# A minibinder for a Cytophagales STAS/SEC14 domain protein

A phenylalanine on a surface loop is the landmark of this site, with a lysine and several glutamates nearby. It belongs to a STAS/SEC14 domain-containing protein from Cytophagales, targeted here by a 69-residue helical minibinder. All structures are predicted, and every verdict on binding is computed from their interfaces rather than measured.

Target sequence, possibly one domain of the protein: MAGSYQVNHIENQKGNYIKVEMKGFLVLEKYQPCWLEVLDLIEKNQTNKLLVDMSQSKVIAEENRDWLKEVYFPKAYQVSNAKFFKVARIVAEDIYNQMSLKQLDTMRNEGDYSEESKNFKTEDEALNWLLA

Starting binder: SEERRRKFERGIVETTLFVASFKPDADPEEIREESEDFVRVLRRNFPREDLAELVALLERLLAVRAASQ

Here is the predicted structure of the unmutated complex.
């Protein structure tokens, strides 16, 4: 009951995107299935825009970030025709959660992966940027 | 070693962030369940001596939070 996630592929007039919702603290055993669902949707639909709602989630454990770096990102680029992702994250105003996200951004921005990402306080702001 | 020390320091930061991210009105049962999951993560990532210190930190931070409620 602690951590939970939901992944949906959203198709609408403004565009297609994958919506990832995370709540609470997600141990690796729950974190991996979440992002594997995202990989399946990327491969099936070739959607390269992600809306990640982290407004109800906790710190991302180091082992989760390591798994993203070592497994998720390489696979996402392998299965994507675009080889580029745009990611909007909805974050709480909690400065400590934002510090965890900065650590992940630093790892990603070391040049190994192609992604444009930005953090927002609300879904409306995030979608406006993501689908612009 | 230096690598162990750096990893331990990151563990301190992660434990602090874990507790700080609970909302003021978080359900005590939610706090307990998520803290148990967090300890499980600490146990598999840290040697016994470092684990003991991180669990003690977690317990102290949770107690301070509870006292401020």

In the starting model, binder helices 1 and 2 gather around target Phe25, which meets binder Phe18, Glu34, Asp37, Phe38 and Val41. Each mutant is made from the running best and compared with it, beginning with this design.

## Helix 1 and its target face

With p.Glu14Met, predicted affinity falls. Binder Glu14 lies against target Ala61 and Glu62, hydrogen bonds to the Glu62 backbone and forms a salt bridge with target Arg65. Methionine removes a negative charge close to Glu62, but the mutant cannot be placed reliably on the target. The polar contacts probably outweigh the repulsion.

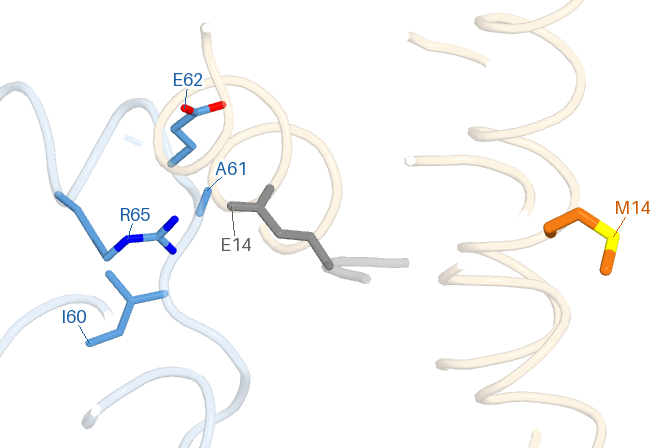
The p.Glu14Met mutant overlaid on the earlier pose, with the old side chain gray, the new one orange and target Ile60, Ala61, Glu62 and Arg65 blue. The close-ups each come from a single predicted structure, whose polar contacts are dashed; the text follows the consensus of the predictions, so the two can differ.

The p.Ser21Val mutant is expected to be a much weaker binder. Binder Ser21, at the end of helix 1, only grazes target Lys58 and Asp94, and valine yields no dependable pose. Such light contacts do not explain the loss, though a branched, nonpolar side chain may fit poorly at this polar helix end.

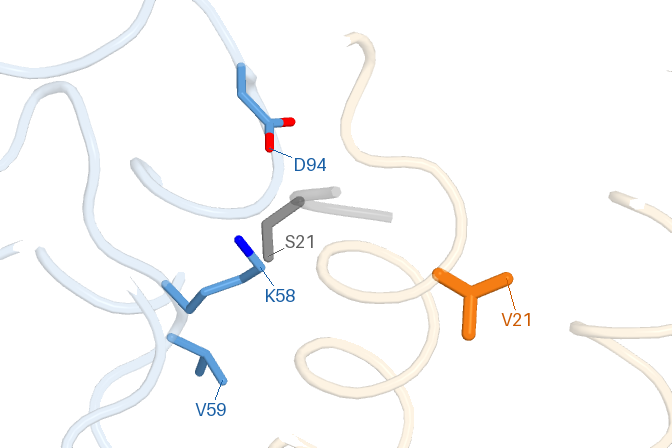
The p.Ser21Val mutant overlaid on the earlier pose, beside target Lys58, Val59 and Asp94.

## Helix 2, from Phe25 to the acidic patch

Predicted affinity is essentially unchanged by p.Glu34Asp. Binder Glu34 rests against target Ala2, Gly24 and Phe25 and pairs with target Lys58, whereas the shorter aspartate keeps only Phe25. Binder Val41 also loses target Val27, but binder Glu30 takes over the salt bridge to Lys58, which may compensate. The mutation is not kept.

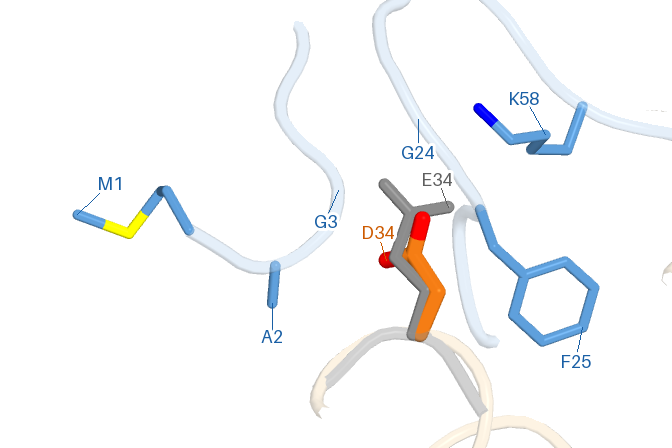
The p.Glu34Asp mutation, with target Ala2, Gly24, Phe25 and Lys58.

For p.Arg44Tyr, predicted affinity is far lower. Binder Arg44 forms salt bridges with target Glu29 and Glu63, and with tyrosine there is no credible bound arrangement. A neutral ring presumably cannot replace a positive charge at this acidic patch.

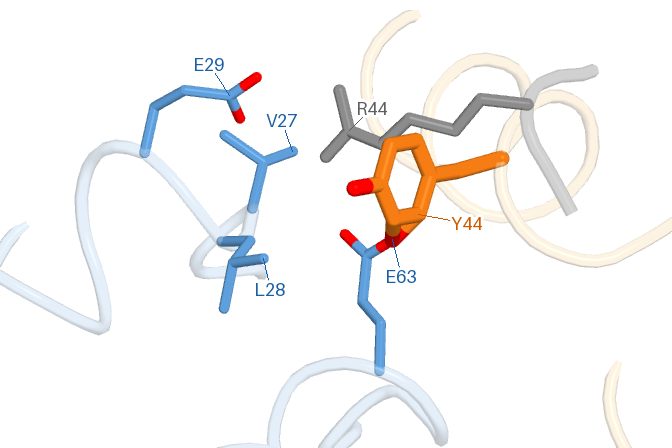
The p.Arg44Tyr mutation, with target Val27, Leu28, Glu29 and Glu63.

At the same position, p.Arg44His is expected to give a weaker binder. Its placement on the target is again uncertain. Histidine is shorter than arginine and mostly uncharged at neutral pH, so both replacements suggest that target Glu29 and Glu63 favor a long, cationic partner.

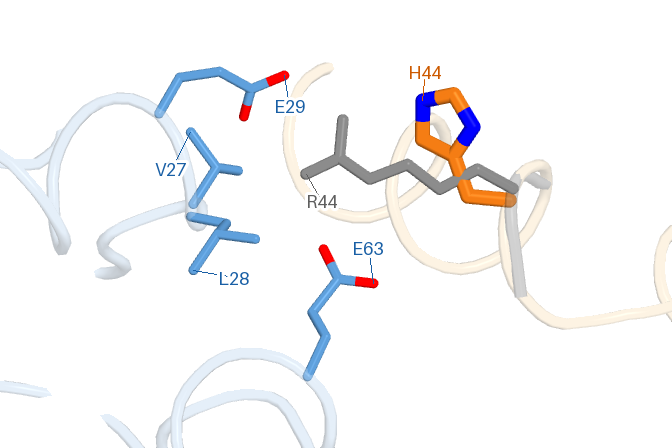
The p.Arg44His mutation, with target Val27, Leu28, Glu29 and Glu63.

## The middle and end of helix 1

Predicted affinity is lower for p.Glu14Leu, which has no trustworthy pose. Leucine suits a helix well, but like methionine it can neither pair with target Arg65 nor accept a side-chain hydrogen bond from the target Glu62 backbone. Missing polar chemistry is the likely cause.

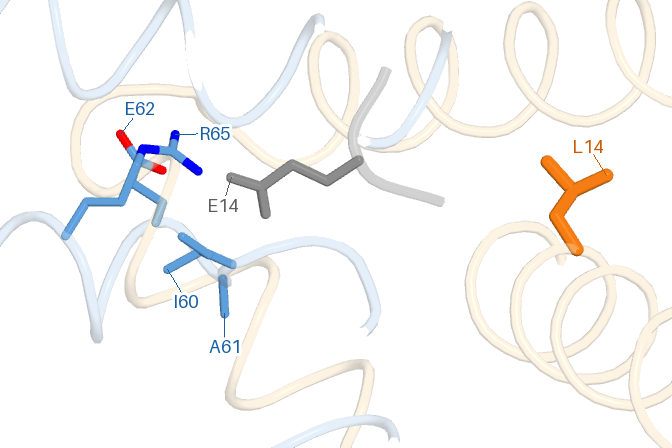
The p.Glu14Leu mutant overlaid on the earlier pose, beside target Ile60, Ala61, Glu62 and Arg65.

With p.Ala20Pro, predicted affinity falls sharply. Binder Ala20 sits against target Tyr96, while the mutant's position is unresolved. Proline lacks the backbone NH that helical hydrogen bonding requires, so it probably distorts the end of helix 1.

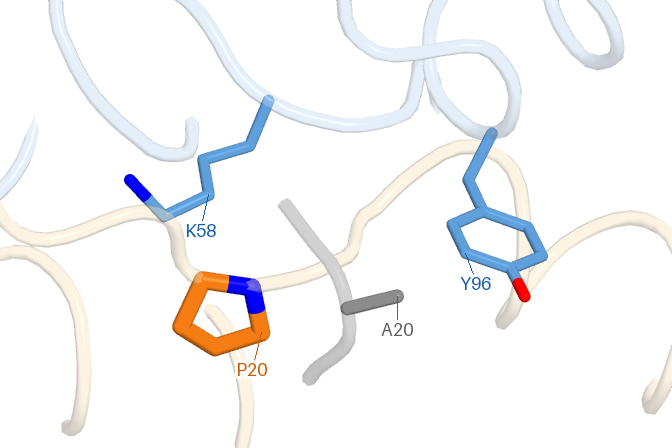
The p.Ala20Pro mutant overlaid on the earlier pose, beside target Lys58 and Tyr96.

## The edges at Glu63 and Lys58

The p.Asn45Asp mutant is expected to be a far weaker binder. Binder Asn45, on helix 2, hydrogen bonds to target Glu63, and the aspartate version cannot be placed with confidence. The shape hardly changes, but a hydrogen bond donor becomes a negative charge, which Glu63 would probably repel.

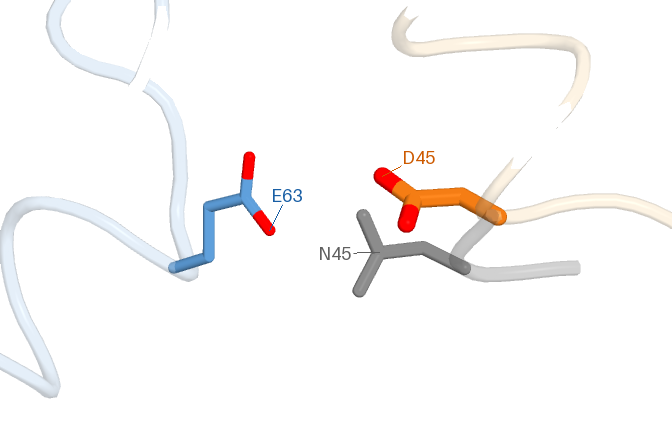
The p.Asn45Asp mutation, with target Glu63.

For p.Phe22Ser, predicted affinity is much lower. Binder Phe22, in the loop after helix 1, leans on target Lys58, and serine leaves no reliable complex to inspect. Lysine has a long hydrocarbon stem, which an aromatic ring can plausibly cover far better than a small hydroxyl group.

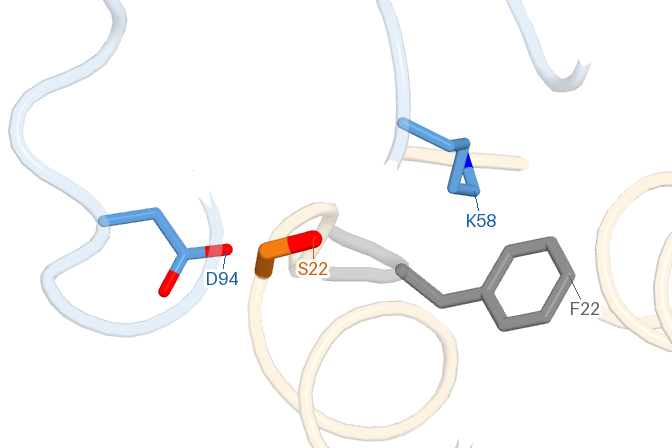
The p.Phe22Ser mutant overlaid on the earlier pose, beside target Lys58 and Asp94.

## Helix 2, from the target's N-terminus to Glu62

With p.Glu34Asn, predicted affinity rises sharply, and this mutant becomes the running best. Binder Asn34 keeps target Phe25 but gives up Ala2, Gly24 and the Lys58 salt bridge. Binder Glu33 gains a hydrogen bond to the target Ala2 backbone, while binder Val41 loses target Val27. Aspartate is nearly the same size and brings no gain, so shortening alone is an unlikely explanation. A neutral amide, able to donate as well as accept hydrogen bonds, seems better suited to the nearby target backbone.

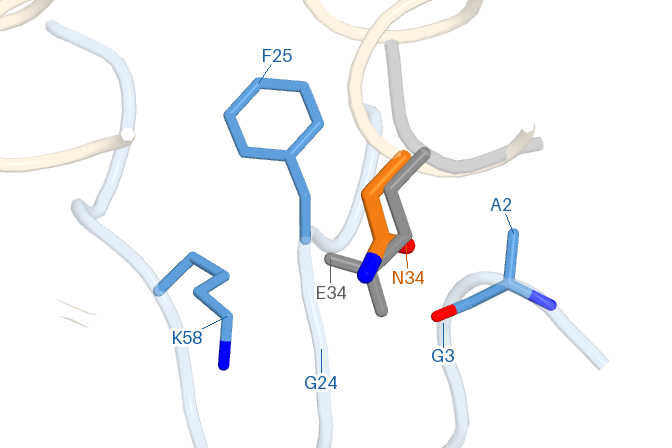
The p.Glu34Asn mutation, with target Ala2, Gly3, Gly24, Phe25 and Lys58.

Adding p.Arg40Phe is expected to make a stronger binder, and the running best becomes p.Glu34Asn/p.Arg40Phe. Binder Arg40 only brushes target Val27, and phenylalanine is similarly peripheral, skimming target Val27 and Glu29. Elsewhere, binder Asn34 gains a hydrogen bond to the target Met1 backbone, and binder Val41 regains Val27. The ring's own contacts explain little, so the benefit may come from how helix 2 settles.

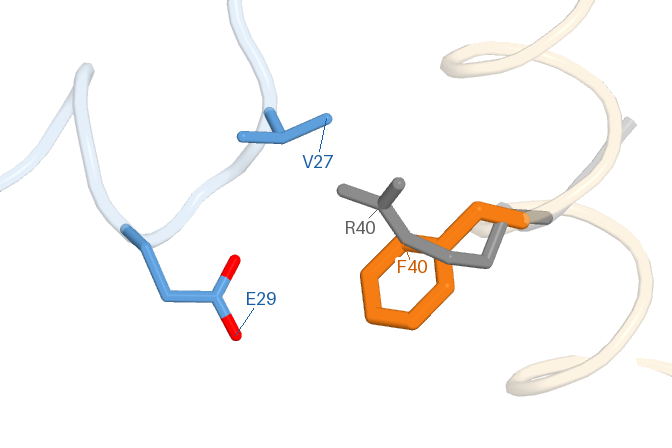
The p.Arg40Phe mutation, with target Val27 and Glu29.

Predicted affinity falls steeply with p.Val41Ile. Isoleucine retains valine's contacts with target Phe25 and Val27 and also reaches target Glu63. On helix 1, however, binder Leu17 loses target Val59 and binder Phe18 loses target Lys58. The extra carbon may act as a wedge that shifts the neighboring helix.

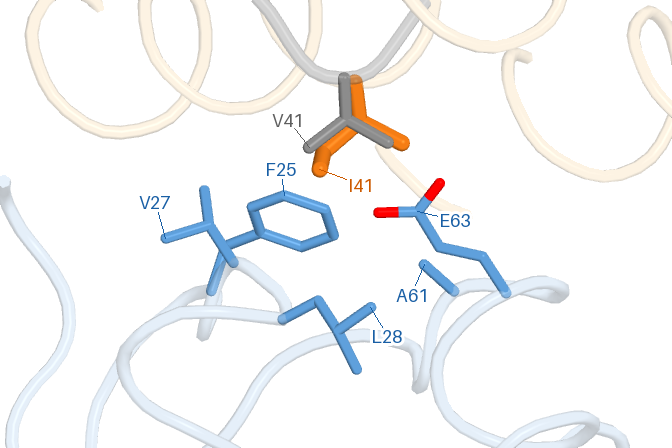
The p.Val41Ile mutation, with target Phe25, Val27, Leu28, Ala61 and Glu63.

For p.Asn45Arg, predicted affinity is lower. The hydrogen bond to target Glu63 gives way to packing and a salt bridge with target Glu62, and binder Leu17 picks up target Tyr96 and Met99. Meanwhile, binder Lys7 loses its salt bridge to Glu62, binder Glu14 loses its hydrogen bond to that residue's backbone, and binder Phe18 leaves target Lys58. Arginine appears to compete for a glutamate that helix 1 already serves.

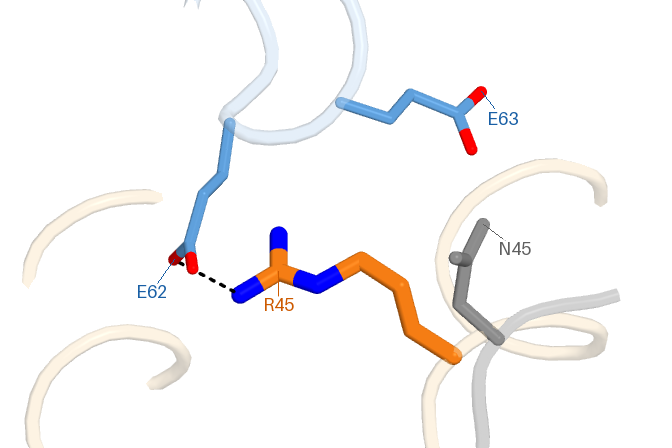
The p.Asn45Arg mutation, with target Glu62 and Glu63.

## Along the target from Lys58 to Arg65

The p.Phe18Trp mutant is expected to be a much weaker binder. Binder Phe18, on helix 1, nestles among target Phe25, Lys58 and Val59. Tryptophan loses Val59 but adds a backbone hydrogen bond with Lys58. Binder Leu17 trades Val59 for target Tyr96, binder Ser21 swaps packing against Lys58 for a hydrogen bond, and binder Glu33 loses its bond to the target Ala2 backbone. The larger ring probably unsettles a close fit.

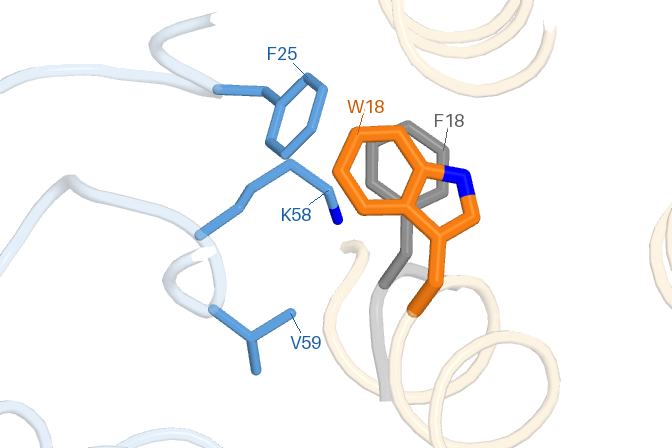
The p.Phe18Trp mutation, with target Phe25, Lys58 and Val59.

With p.Glu14Ile, predicted affinity is far lower, and no convincing pose emerges. Like methionine and leucine, isoleucine cannot reproduce glutamate's polar links to target Arg65 and the Glu62 backbone. Its branching close to the main chain may impose a further cost in a helix.

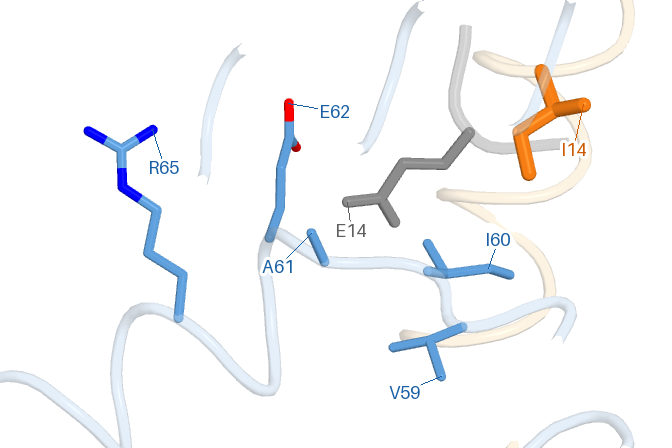
The p.Glu14Ile mutation, with target Val59, Ile60, Ala61, Glu62 and Arg65.

Predicted affinity falls a long way with p.Glu30Lys. Binder Glu30, on helix 2, makes only glancing contact with target Met1 and Lys58, and lysine finds no lasting partner. Binder Phe18 loses Lys58, while binder Glu33 loses both its packing and its backbone hydrogen bond with Met1. A positive charge may be unwelcome so near Lys58 and the target's N-terminus.

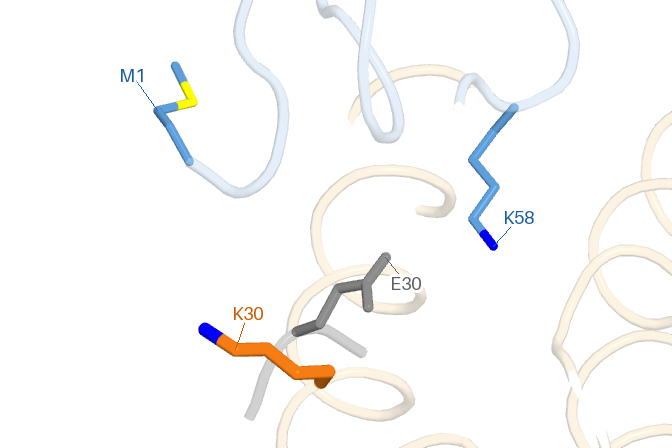
The p.Glu30Lys mutation, with target Met1 and Lys58.

## The whole interface

The best design overall is p.Glu34Asn/p.Arg40Phe, with a confidently modelled interface and much higher predicted affinity than the start.

Final binder: SEERRRKFERGIVETTLFVASFKPDADPEEIRENSEDFVFVLRRNFPREDLAELVALLERLLAVRAASQ

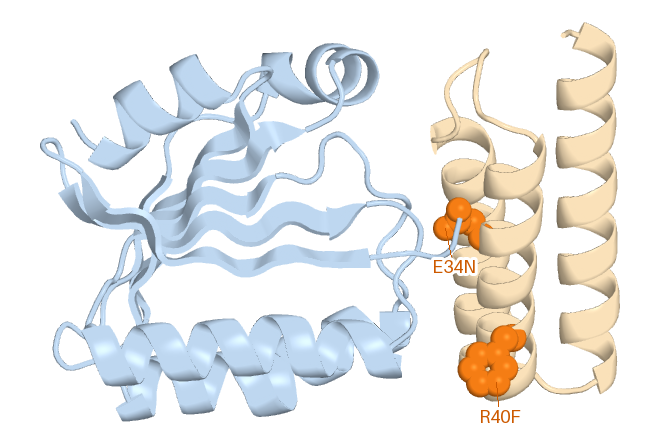
The final complex, with the target pale blue, the binder pale orange and the p.Glu34Asn/p.Arg40Phe side chains as orange spheres.

The predictions favor a closely fitted, largely nonpolar surface over target Phe25, Val27, Lys58 and Val59, supplied by binder Leu17, Phe18, Phe22, Phe38 and Val41. Toward the target's N-terminus they favor a neutral amide at binder position 34, which in the final model hydrogen bonds to the backbones of target Met1 and Phe25. At the rim, phenylalanine is preferred to arginine at binder position 40.

On the acidic side, the favored design pairs binder Lys7 and Arg10 with target Glu62, binder Arg44 with target Glu29 and Glu63, and the binder Asn45 amide with Glu63. Binder Glu14 supplies a carboxylate for target Arg65.

On the binder, the models argue against nonpolar side chains at 14, extra bulk at 18 or 41, proline at 20, valine at 21 and a small polar residue at 22. They also disfavor reversing the charge at 30, removing it at 44, or introducing either charge at 45.